The surface covered by this nanobody is mostly helical, with neighbouring stretches of strand and loop, and it mixes hydrophobic side chains with polar and charged ones. It belongs to a dinitrogenase iron-molybdenum cofactor biosynthesis protein from the Terrabacteria group. All structures and outcomes here were computed, and none was checked by experiment.

Target sequence: MRIAIPVQNNTKDTKVSTSFGRSPYFLIFDIKENVTQYIVNTAKDAQGGAGIKASQIIIDNKADVVITPQCGNNAYEVLKEAGIEVLESKGDIVEKNIIYYQNQKLNSLTDVHAGFHGAK

Starting nanobody: EVQLVESGGGLVQAGGSLRLSCVASGISLSNVIMAWYRQPPGNERDWVATIFNKYSDEADSVKGRFTVSRDNAKNTLYLQMNSLEPEDTATYYCWDNARKIWGQGTLVTVSS

In the starting model, the binder's CDR2 lay across target E95, K96, I99 and Y100. CDR1 reached target F29 and N34, CDR3 touched target I31, and framework residue W47 met target N103 and K105. Each variant below carried swaps in the binder and was compared with its parent, the best design up to that point.

With F52S/E58A/R99M, the binder was predicted to perform far worse than its parent, the starting design. F52 in CDR2 had nestled against target F29, E95, I98 and I99, whereas binder E58 and R99 only grazed the surface. The variant could not be placed reliably on the target. Losing the aromatic ring was a plausible cause, though the swaps were not separated.

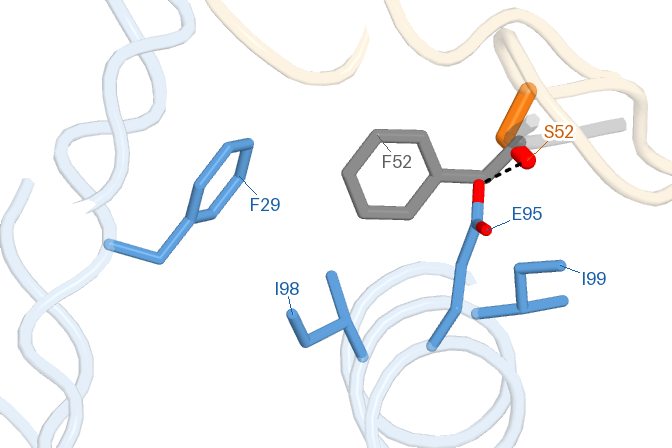
F52S is shown with the old side chain in gray, the new one in orange, and target F29, E95, I98 and I99 in blue. Here and below, any dashes link polar atoms that lie close in one sampled model; the description keeps to bonds found in a majority of the models.

For N53F/D57Y, predicted binding was far lower. In the parent's CDR2, N53 hydrogen-bonded to target E95, while D57 lay against target Y100 and formed a salt bridge with target K105. No dependable complex emerged. The bulky rings may have been hard to accommodate, but neither could be blamed individually.

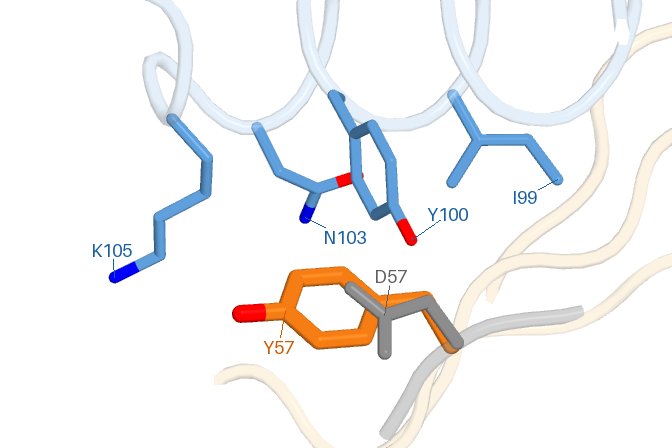
D57Y is shown beside target I99, Y100, N103 and K105.

Once V32L was made, the parent was outperformed in the prediction. Valine at this CDR1 position had hardly reached target N34, and the longer leucine settled against it. That closer fit apparently outweighed the loss of a hydrogen bond from the backbone of binder S56 to target K96. This variant became the parent.

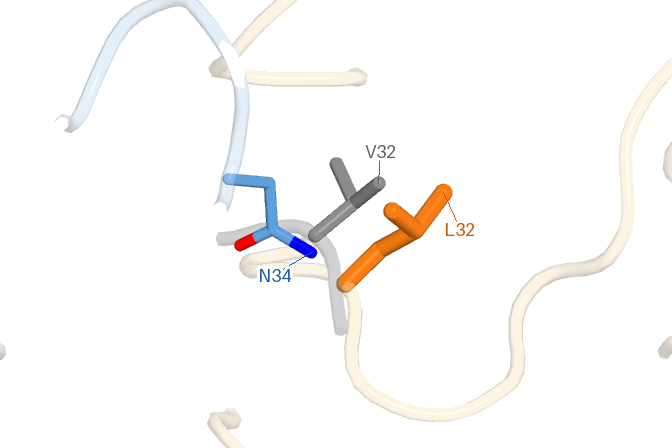
V32L is shown next to target N34.

T50F gave a binder predicted to underperform the parent. The CDR2 threonine had rested on target I99, whereas phenylalanine lay against target Q102 and N103. Binder I33 also traded target F29 for Q102, and binder A98 gained contact with target I31. The large ring probably shifted the interface, and the new contacts did not make up for the old.

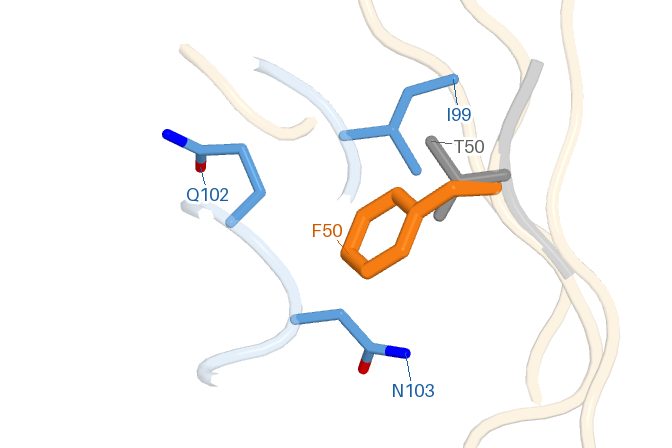
T50F is shown with target I99, Q102 and N103.

For F52L/S56N/D57L, all in CDR2, computed binding was far lower. L52 kept target E95, I98 and I99 but no longer reached F29. N56 only brushed the target, and L57 exchanged the salt bridge to target K105 for contact with I99, while still touching Y100. The lost pairing of aromatic rings was a reasonable suspect, although this variant did not isolate it.

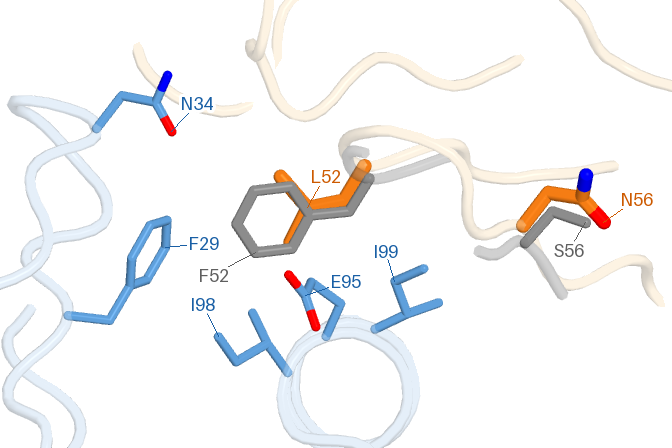
F52L and S56N are shown with target F29, N34, E95, I98 and I99.

When I33N/D57Y was introduced, the parent remained by far the better predicted binder. The swaps put a polar amide where I33 of CDR1 had met target F29, and a large ring where D57 had met target Y100 and K105. The model found no convincing arrangement. Both variants containing D57Y had now fared badly, each time with a companion swap that could have been responsible.

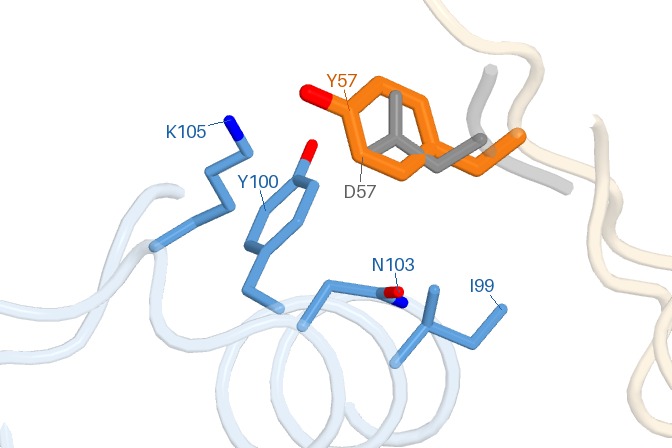
D57Y is shown near target I99, Y100, N103 and K105.

With N31G/Y55E, the binder was expected to perform much like the parent, which was retained. Position 31 in CDR1 hydrogen-bonded to target N34 through its backbone, as glycine could also do. In CDR2, E55 lay along target I93, E95 and K96, just as tyrosine had. Binder S56 regained its bond to target K96, while binder D57 slipped off target Y100. The preserved contacts at both swapped sites probably explained the even result.

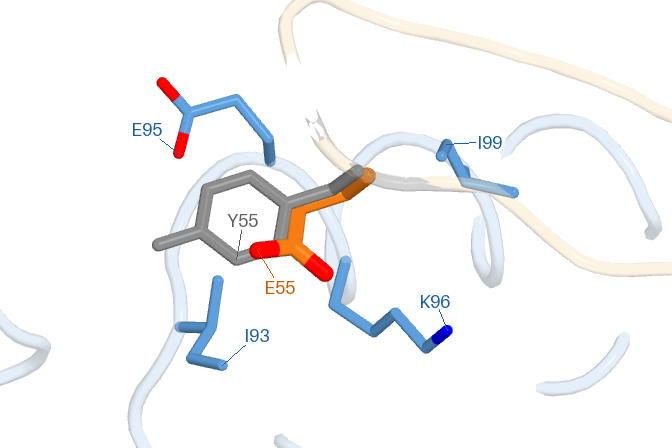
Y55E is shown against target I93, E95, K96 and I99.

For I33V, modelled binding was lower. Isoleucine had leaned on target F29, but valine, one carbon smaller, only skimmed target F29, I98 and Q102. Binder D57 also lost contact with target Y100. Because this swap stood alone and kept the site hydrophobic, it suggested that reach mattered at position 33.

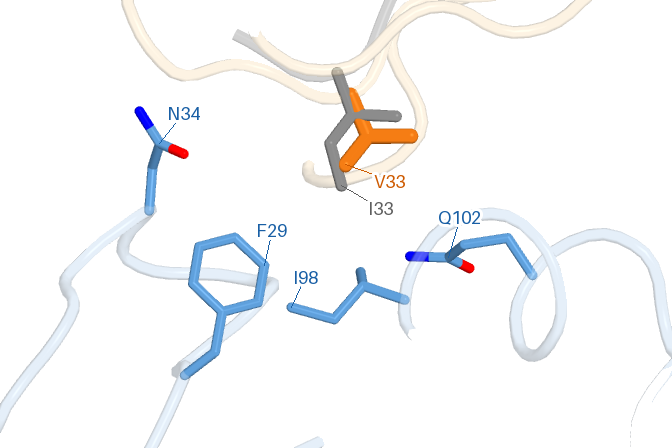
I33V is shown among target F29, N34, I98 and Q102.

Making F52I left the parent much the better binder in the prediction. Phenylalanine had fitted among target F29, E95, I98 and I99, and with isoleucine there was no trustworthy placement. Hydrophobicity alone therefore seemed insufficient. A side chain that branches near the backbone probably could not fill the space of a flat ring.

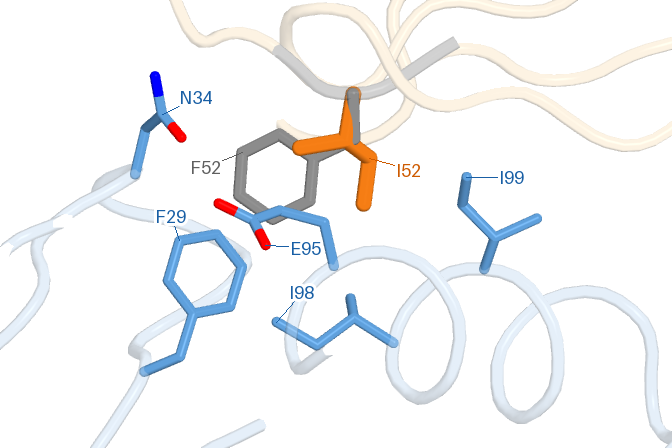
F52I is shown with target F29, N34, E95, I98 and I99.

F52I/Y55H/S56A produced a binder predicted to fall far short of the parent. Besides removing the phenylalanine, it replaced the tyrosine lying along target I93, E95 and K96, and a serine at the fringe of the interface. The binding geometry was again unresolved. Since F52I had done as much alone, little could be learned about its companions.

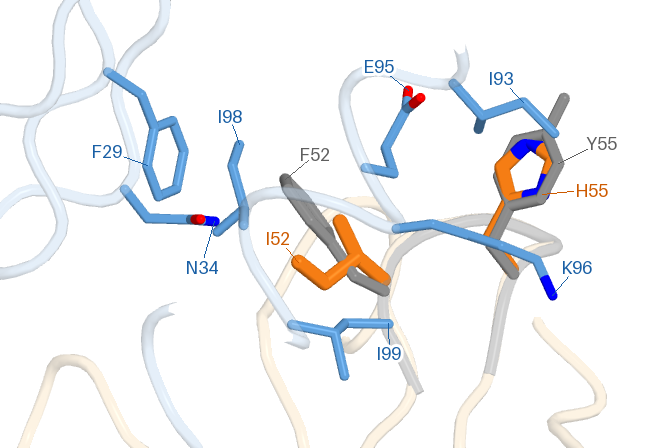
F52I and Y55H are shown with target F29, I93, E95, K96, I98 and I99.

For I33L/T50V/Y55F, predicted binding was far lower. In the parent, I33 touched target F29, T50 touched target I99, and Y55 covered target I93, E95 and K96. The swaps merely moved a branch and removed hydroxyl groups, yet no reliable complex remained to show what had changed. Swaps that look conservative need not be harmless in combination.

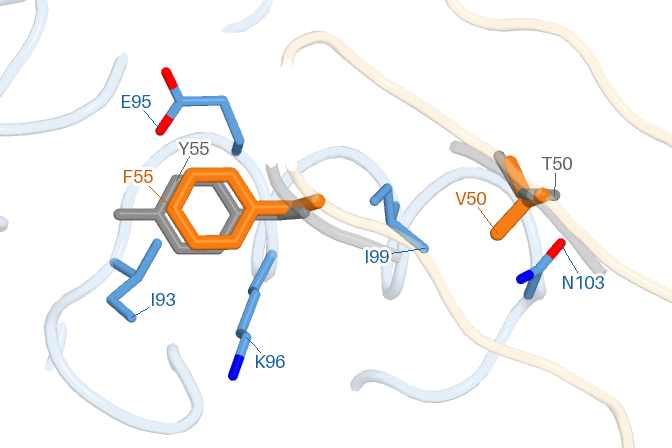
Y55F and T50V are shown with target I93, E95, K96, I99 and N103.

Once N53R/N97V/K100R was in place, the parent was surpassed in predicted binding. N53 had hydrogen-bonded to target E95, and the longer, positive arginine formed a salt bridge there while also hydrogen-bonding to target T36. In CDR3, V97 replaced a hydrogen bond to target Q102 with close packing, and position 100 made no lasting contact before or after. Binder S56 recovered its backbone bond to target K96, while binder N31 lost its own to target N34. No swap could be credited alone, and all three passed into the new parent.

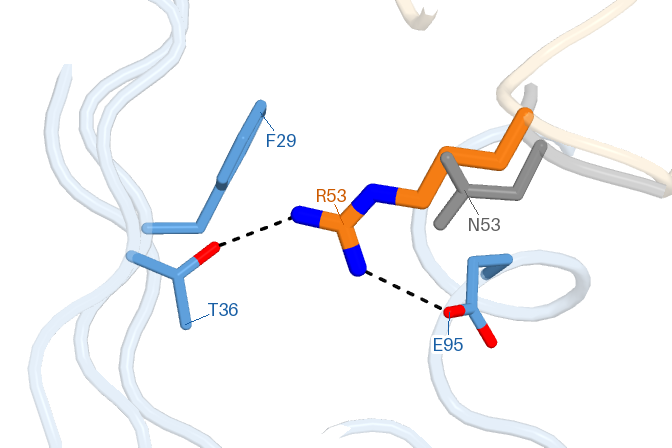
N53R is shown with target F29, T36 and E95.

With A98V, the binder was predicted to underperform this parent. The CDR3 alanine touched target K32, and valine added target I31, but framework W47 lost its hydrogen bond to target N103. Extra bulk in one place may have nudged the binder out of position elsewhere.

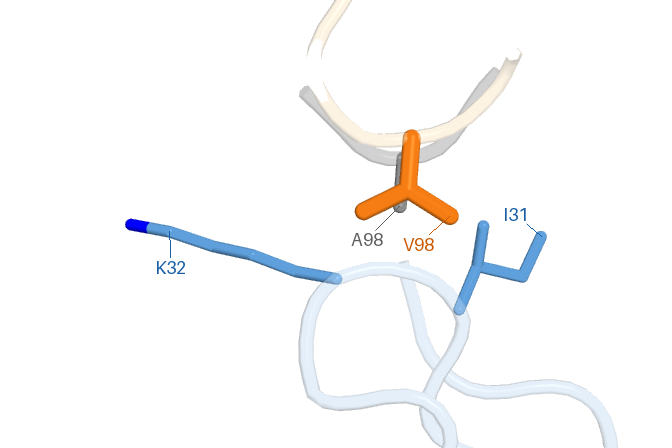
A98V is shown beside target I31 and K32.

For I33D/E58I, computed binding was far lower. Binder I33 had sat against target F29 and Q102, while binder E58 scarcely met target K105. The variant had no credible bound arrangement. Placing a charge against an aromatic face was the likelier problem, consistent with the sensitivity seen in I33V, though E58I may have contributed.

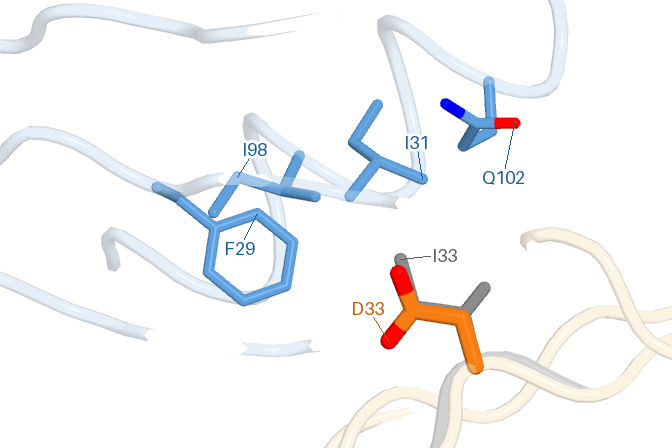
I33D, laid onto the earlier design's pose, is shown with target F29, I31, I98 and Q102.

When L29I/D57V was introduced, the parent was overtaken as a predicted binder. V57 gave up the salt bridge to target K105 but kept contact with Y100 and added K96 and I99, suggesting that a compact hydrophobe suited this helical patch. Binder K63 no longer sat near the like charge of target K105, and binder S56 lost its backbone bond. Position 29 in CDR1 had no stable target contact in either form, although an indirect effect remained possible. Both swaps were carried forward.

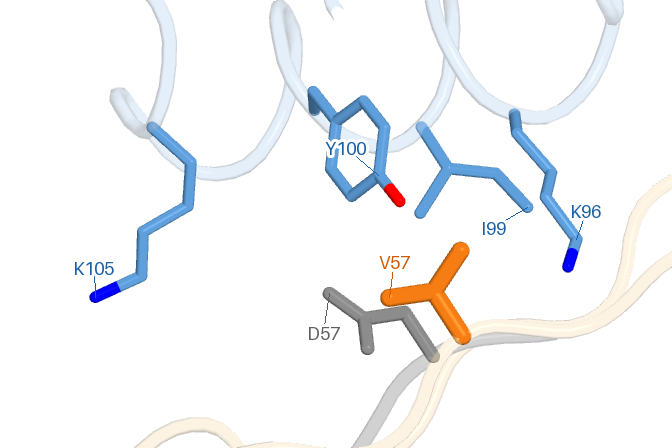
D57V is shown with target K96, I99, Y100 and K105.

The reversion R53N gave a binder expected to perform about like the parent, so arginine stayed. Asparagine replaced the salt bridge to target E95 with a hydrogen bond and let go of target T36. Binder N31 regained its bond to target N34, while binder W47 lost its bond to target N103 and binder V97 drew away from target Q102. The even result suggested that arginine alone had not driven the earlier gain.

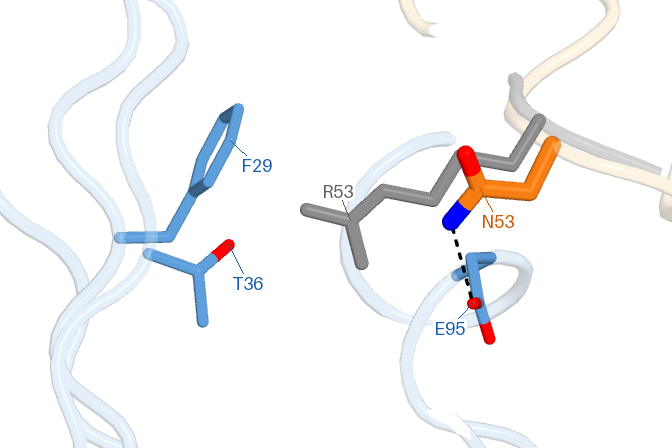
R53N is shown with target F29, T36 and E95.

For L32V/F52Q, predicted binding was far lower. V32 withdrew from target N34, undoing a favourable swap, and Q52 kept target E95, I98 and I99 but missed F29, as leucine had. Binder R53 swung away from target T36 toward K12 and D13, and binder V97 left target Q102. Both swaps probably cost something, and the new polar contacts did not compensate.

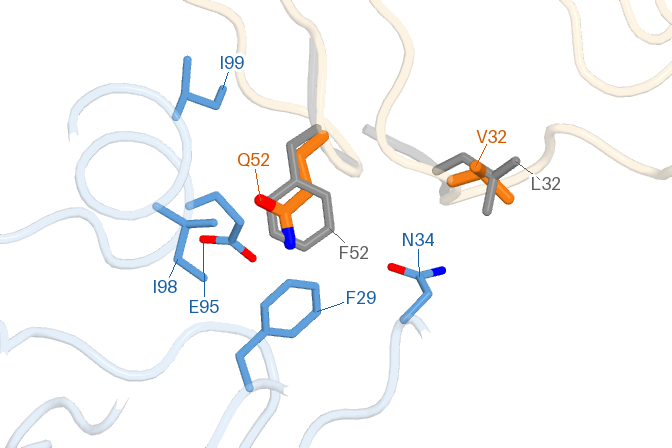
F52Q and L32V are shown with target F29, N34, E95, I98 and I99.

The best design overall carried L29I/V32L/N53R/D57V/N97V/K100R. It was predicted to bind far better than the starting nanobody, with a confidently modelled interface.

Final sequence: EVQLVESGGGLVQAGGSLRLSCVASGISISNLIMAWYRQPPGNERDWVATIFRKYSVEADSVKGRFTVSRDNAKNTLYLQMNSLEPEDTATYYCWDVARRIWGQGTLVTVSS

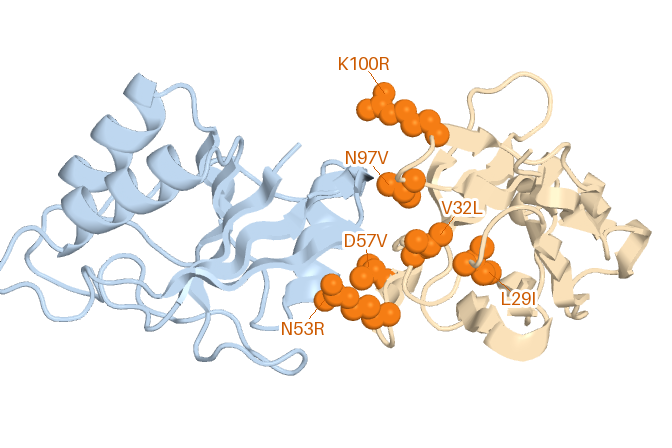
The whole final complex is shown with the target in pale blue, the binder in pale orange, and the side chains that differ from the start as orange spheres.

Against this target, the predictions favoured a hydrophobic centre of the proper shape. Binder position 52 called for phenylalanine against target F29, E95, I98 and I99, and position 33 for isoleucine, long enough to reach target F29. Leucine at binder position 32 improved the fit against target N34. Valines at binder positions 57 and 97, each introduced alongside other swaps, suited the helical surface, the first on target K96, I99 and Y100 and the second on target Q102.

Polar contacts surrounded that centre in the final model: binder Y37, W47 and T50 hydrogen-bonded to target N103, and binder K54 paired with target D13. There was latitude at binder position 53, where arginine or asparagine could engage target E95, and the pair N31G/Y55E was tolerated. The predictions disfavoured replacing the ring at binder position 52, shortening position 33, and adding bulk at 50 or 98. Less certainly, because they appeared only in combinations, polar side chains at 33 and tyrosine at 57 also looked best avoided.